Substitutions in a nanobody directed at a DUF6930 domain-containing protein

The surface covered by the nanobody comprised a loop, the adjoining strand and a neighbouring helix of a DUF6930 domain-containing protein from Pseudomonadota. All structures and effects described here were computed, by predicting each complex and scoring its interface, and none was measured.

Target sequence: MPIEPSDYAHNEAWLLFQLNEAPVMTEADGDFNAMAIMEVATGMIFGMELVQVSMSGLPEFLSRKLLADAEGQSGSRPQKLFIATEYHADDLVKVAEAMGIEVERVPAKDLSGITQEAREGFAAHVSGGRIQ

Starting nanobody, numbered sequentially along the chain: QVQLVESGGGVVQAGGSLRLSCAASGSSLRLTAAAWYRQAPGNVRRLVAAIRISSGAANYEDSVRGRFTISRDNAENTVSLQMNSLKPEDTAIYYCNVELFSGSGWDFLNSWGQGTQVTVSS

Modelled complex:
Amino acid sequence: MPIEPSDYAHNEAWLLFQLNEAPVMTEADGDFNAMAIMEVATGMIFGMELVQVSMSGLPEFLSRKLLADAEGQSGSRPQKLFIATEYHADDLVKVAEAMGIEVERVPAKDLSGITQEAREGFAAHVSGGRIQ
Amino acid sequence: QVQLVESGGGVVQAGGSLRLSCAASGSSLRLTAAAWYRQAPGNVRRLVAAIRISSGAANYEDSVRGRFTISRDNAENTVSLQMNSLKPEDTAIYYCNVELFSGSGWDFLNSWGQGTQVTVSS
């Protein structure tokens, strides 16, 4: 079932998603994916980290930083974190569970509607500039 | 950098109206979302309303639905909260938060205003 903002109270649930469609290419440092934390009720993104495409998912230190930054920006921890079943995120899951956050795996298609505008906005922004 | 200018707070009688405004300025801003939060004395900051900038899709806390309206003006990079039928329990400091990309870099930012007091007298 698609995740709908109206079904959640503020900061009841977050989701992790890949913000970029195509890899973010750089001249010197390789290609990156942008992984983001969105608060479900508002659709606002409170955390983002760049991860080299050569890595298998988010390593522990970036997972810790991503979740901590999102907590600091949003003001509290959620009860639940949605992650697409298809995304490799073992380290992030461990960090989230150690923080008391319940991780729920959902099909990527259930996240596509709620994340679409953010992903389109990111694509438009990247087309206007490049990372050095 | 990004500068936020909040306005519109004040003292009003119950049943009255106020319009809060949050204007973002800076070069090469692309706002993607905005929200208004409020914090009553001794309480945590709580969401009031949020809006997606591109679509205009809005969400509201149950206690304000039907009375408050969040809106955006993309040409002015401004987000507003129209508050009608105000009640004493709406008394709080109201904070604007905007989500944006700044400049040509990967600076994805959430920026908070300093807050504006709204006081509703009975």

In the starting model, binder Ala33, Leu47, Ala50 and Glu99 lay against the target loop from Ala41 to Ile45. CDR2 engaged target Glu117, while aromatic residues of CDR3 covered a largely hydrophobic patch around target Phe122. Each trial modified the incumbent, the best design up to that point.

Trial 1, R52G in CDR2, made the modelled interaction much weaker. Binder Arg52 had formed a salt bridge with target Glu117 and a hydrogen bond to the backbone of target Gly43, linking helix and loop. Glycine has no side chain to do either, and the variant could not be placed reliably.

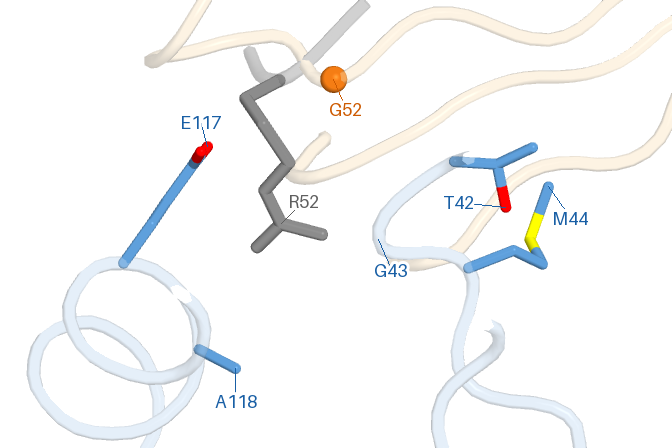
R52G near target Gly43 and Glu117, with the old side chain in gray, the new residue in orange and target residues in blue. Dashes in these pictures mark polar contacts in a single prediction; the discussion ignores those that don't recur across predictions.

Trial 2, R52P, also scored far below the incumbent and left the binding orientation uncertain. Proline restricts the backbone whereas glycine loosens it, so the shared loss of the arginine side chain was the simplest explanation for both results.

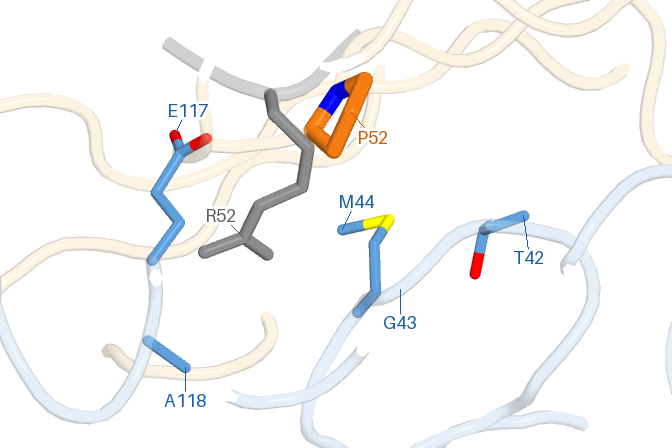
R52P, laid onto the earlier design's pose, near target Gly43 and Glu117.

In trial 3, S104T in CDR3 left predicted binding about the same. The serine had no consistent target contact, and threonine only grazed target His125, suggesting that its extra methyl group had little to engage.

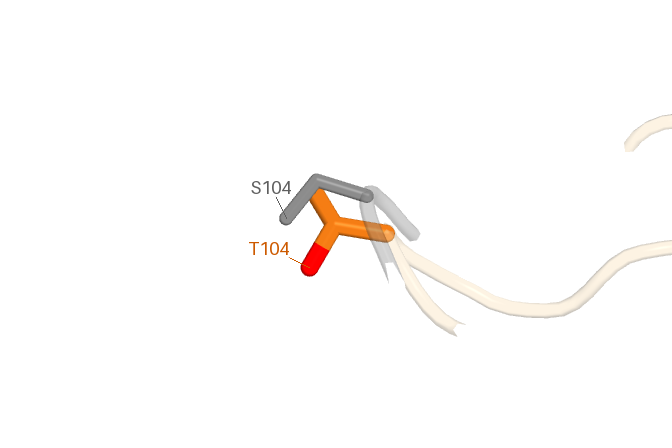
S104T, with no target residue close enough to be drawn.

G105L, in trial 4, scored level with the incumbent. Both residues hydrogen-bonded to target His125 through their backbone, which probably explained why an added side chain mattered little.

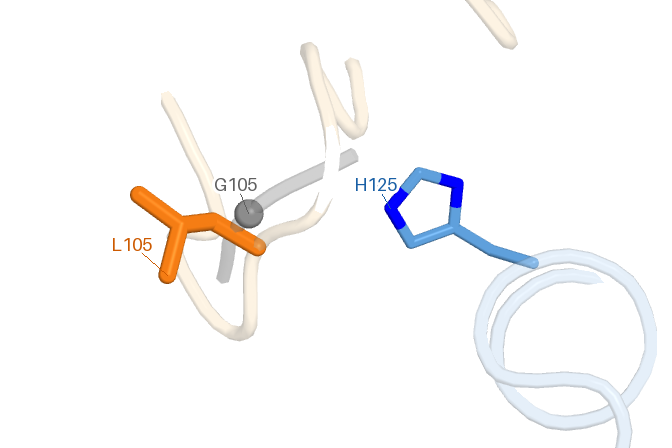
G105L beside target His125.

Trial 5, A33S in CDR1, was predicted to impair binding severely. The alanine had rested against target Met44, and with serine no dependable binding mode emerged. A hydroxyl may have been costly to bury against the nonpolar methionine.

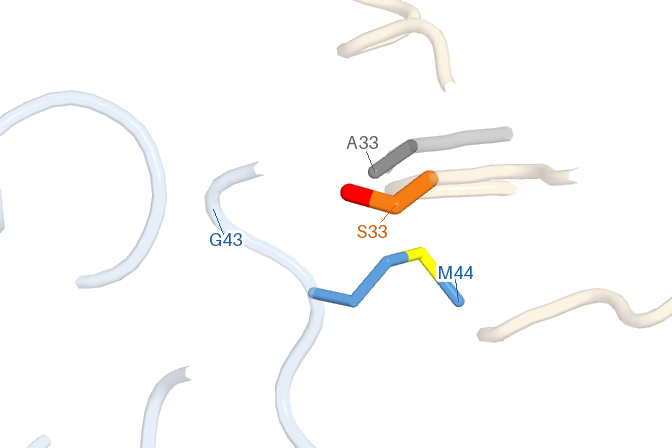
A33S beside target Gly43 and Met44.

With F108W in trial 6, the modelled interaction was essentially unchanged. The CDR3 phenylalanine had touched target Ile45, and tryptophan additionally reached target Leu19, Met48, Ala118 and Phe122. The patch apparently had room for a larger ring, but wider contact brought no advantage.

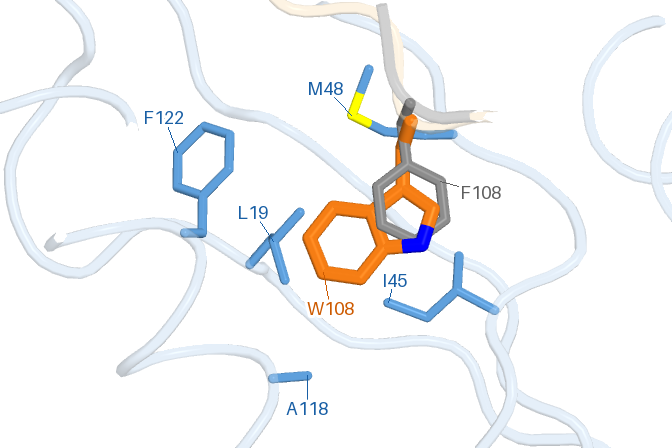
F108W among target Leu19, Ile45, Met48, Ala118 and Phe122.

Trial 7, A33L, scored far below the incumbent. Alanine's contact with target Met44 again gave way to an uncertain placement. Because leucine is nonpolar, crowding was the likely cause; together with the serine result, this suggested a site needing a side chain both small and nonpolar.

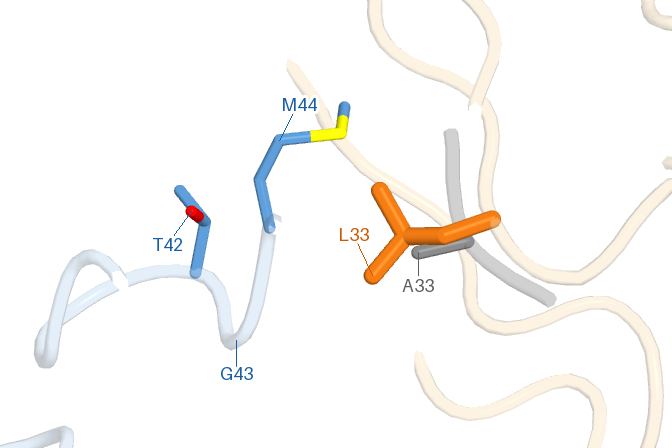
A33L beside target Thr42, Gly43 and Met44.

In trial 8, S104G made no appreciable difference to predicted binding. Glycine merely brushed target Arg130, where serine had lacked a steady partner, consistent with a position at the edge of the interface.

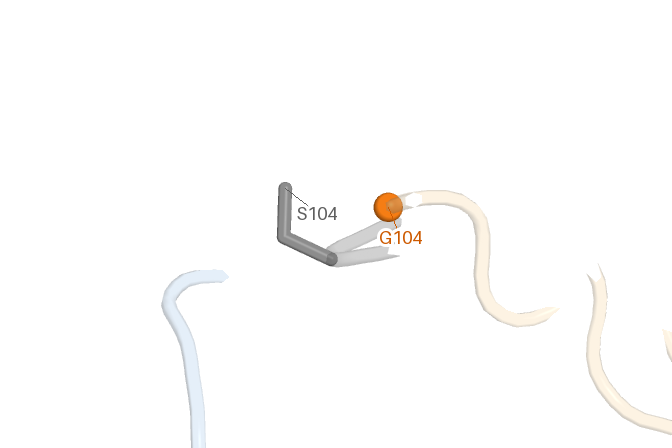
S104G, with no target residue within drawing distance.

Trial 9, N110Q in CDR3, made the modelled interaction much stronger. Glutamine retained asparagine's hydrogen bond to the backbone of target Ile45 and its contact with target Phe46. Elsewhere, binder Asn59 gained contacts with target Pro5 and Ser6, including a hydrogen bond to the Pro5 backbone. The extra methylene may have let the nanobody settle differently while preserving its local bond. This variant became the incumbent.

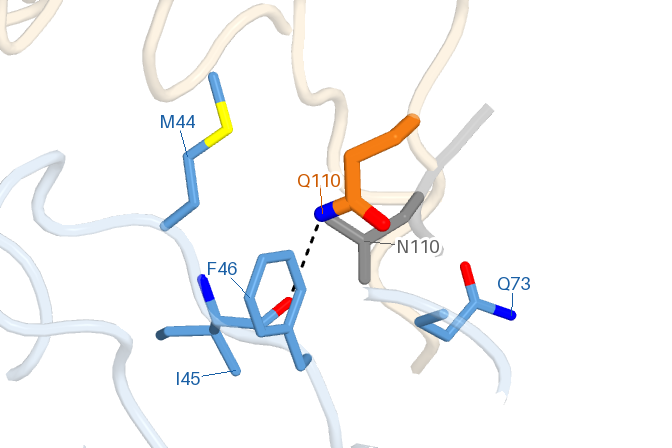
N110Q among target Met44, Ile45, Phe46 and Gln73.

Trial 10, R30Y in CDR1, was predicted to impair binding greatly. In the incumbent, Arg30 hydrogen-bonded to target His125. Tyrosine instead lay against target Gly121 and His125, and binder Ser54 lost its backbone hydrogen bond to target Glu117. The ring's packing apparently did not compensate for these polar bonds.

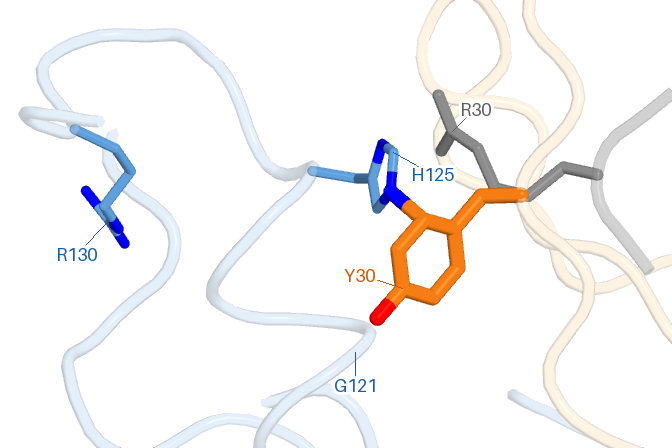
R30Y near target Gly121, His125 and Arg130.

S54A in CDR2, trial 11, scored above the incumbent and was carried forward. Alanine preserved serine's packing and backbone hydrogen bond with target Glu117, while binder Trp106 lost contact with target Val24. The hydroxyl thus seemed dispensable, although the contacts did not explain the gain.

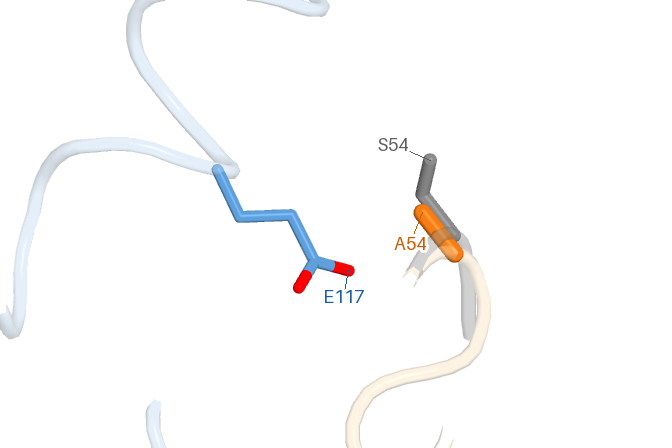
S54A beside target Glu117.

In trial 12, L100Y was predicted to improve binding and joined N110Q/S54A in the incumbent. Neither leucine nor tyrosine consistently touched the target. Further along CDR3, however, Gly105 gained a backbone hydrogen bond to target His125, Trp106 exchanged contact with target His125 for Leu50, and Phe108 reached target Phe122. Tyrosine may have acted indirectly by shaping the loop.

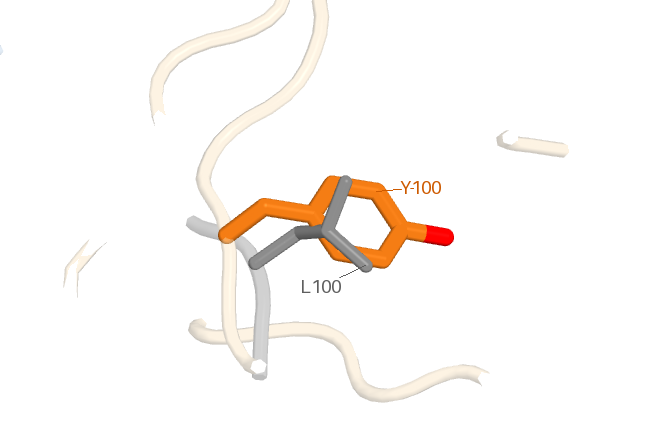
L100Y, with no target residue near enough to be shown.

Trial 13, W106F, scored about even with the incumbent, so tryptophan stayed. It had contacted target Met48, Leu50, Phe122 and Ile131, whereas phenylalanine met Val24, Leu50 and Val126, and binder Arg30 picked up target Ile131. This broad hydrophobic surface appeared to accommodate either ring.

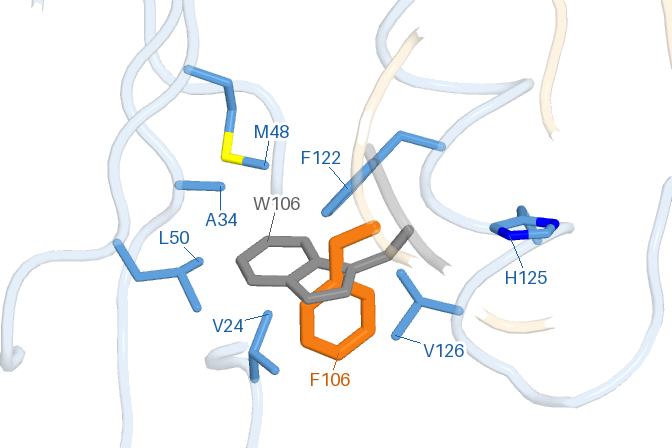
W106F among target residues including Val24, Met48, Leu50, Phe122 and Val126.

With E99N in trial 14, the modelled interaction became far weaker. Like glutamate, asparagine at this CDR3 position touched target Met44 and Ile45 and hydrogen-bonded to the Ile45 backbone. Some hydrophobic contacts appeared elsewhere, but binder Asn59 lost its hold on target Pro5 and Ala41. The shorter side chain may have kept its bond by shifting the nanobody, though the effects of length and charge were not separated.

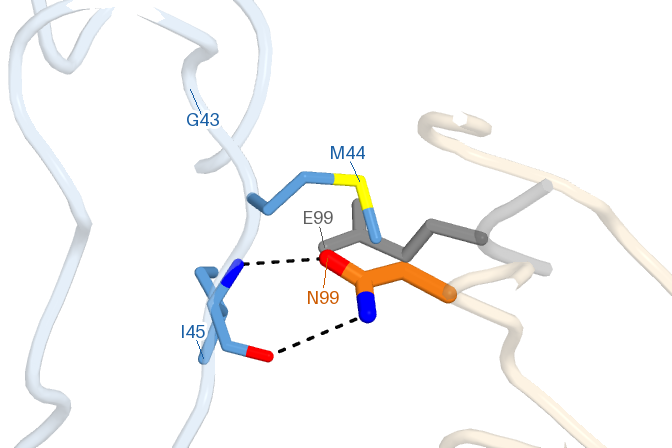
E99N beside target Gly43, Met44 and Ile45.

Trial 15, L109K, left predicted binding much as it was and was not retained. Neither residue made steady contact with the target, which probably allowed this CDR3 position to tolerate a charge.

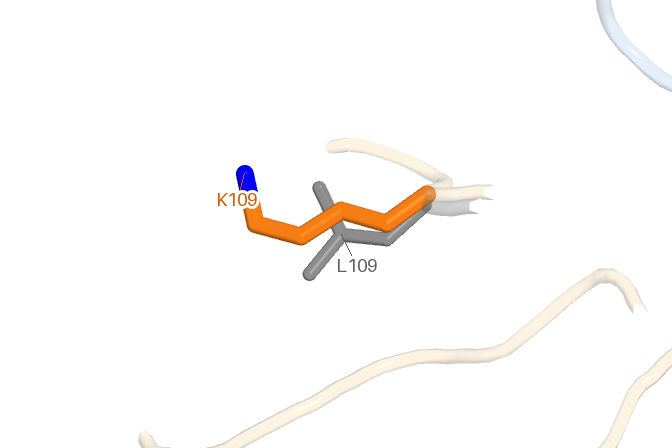
L109K, with no target residue close enough to appear.

A54K, in trial 16, scored on a par with the incumbent, which kept alanine. Lysine maintained the packing and backbone bond with target Glu117 and added a salt bridge to target Glu120, while binder Arg52 gained contact with Glu117. The cost of desolvating and ordering lysine may have offset the new charge pair.

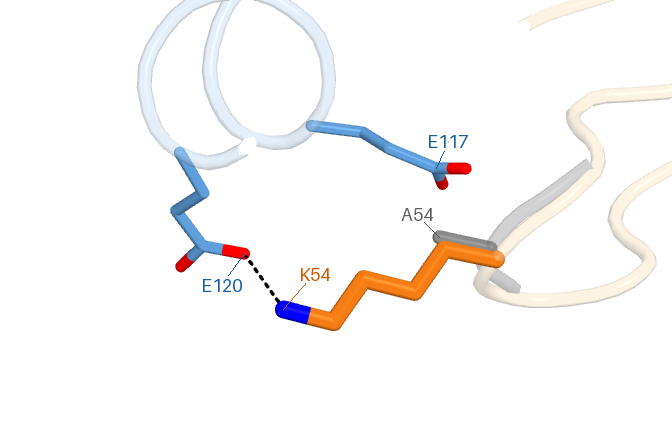
A54K near target Glu117 and Glu120.

The best design overall carried S54A/L100Y/N110Q. It scored far above the starting nanobody, and its interface was predicted with confidence.

Final sequence: QVQLVESGGGVVQAGGSLRLSCAASGSSLRLTAAAWYRQAPGNVRRLVAAIRIASGAANYEDSVRGRFTISRDNAENTVSLQMNSLKPEDTAIYYCNVEYFSGSGWDFLQSWGQGTQVTVSS

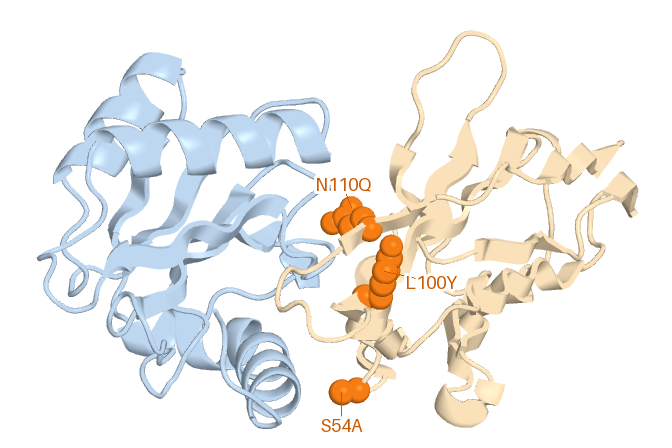
The final complex, with the target in pale blue, the binder in pale orange and the S54A/L100Y/N110Q side chains as orange spheres.

The predictions favored a closely fitted set of binder residues around target Met44, Ile45 and Phe46: small, nonpolar Ala33, and the longer polar side chains of Glu99 and Gln110, both bonded to the Ile45 backbone. In the final model Gln110 also hydrogen-bonded to target Gln73. Toward the target helix, arginine was preferred at binder positions 30 and 52, although their contacts varied between models, with Arg52 ultimately bonding to the backbone of target Ile114. Binder position 54 engaged target Glu117 through its backbone, and alanine sufficed there.

Aromatic side chains at binder positions 101, 106 and 108 covered the hydrophobic patch, with phenylalanine or tryptophan tolerated at the latter two and Tyr100 apparently helping indirectly. The substitutions tried at positions 104, 105 and 109 offered no gain. The predictions argued against adding polarity or bulk at position 33, replacing Arg52 with glycine or proline, and introducing tyrosine at 30 or asparagine at 99.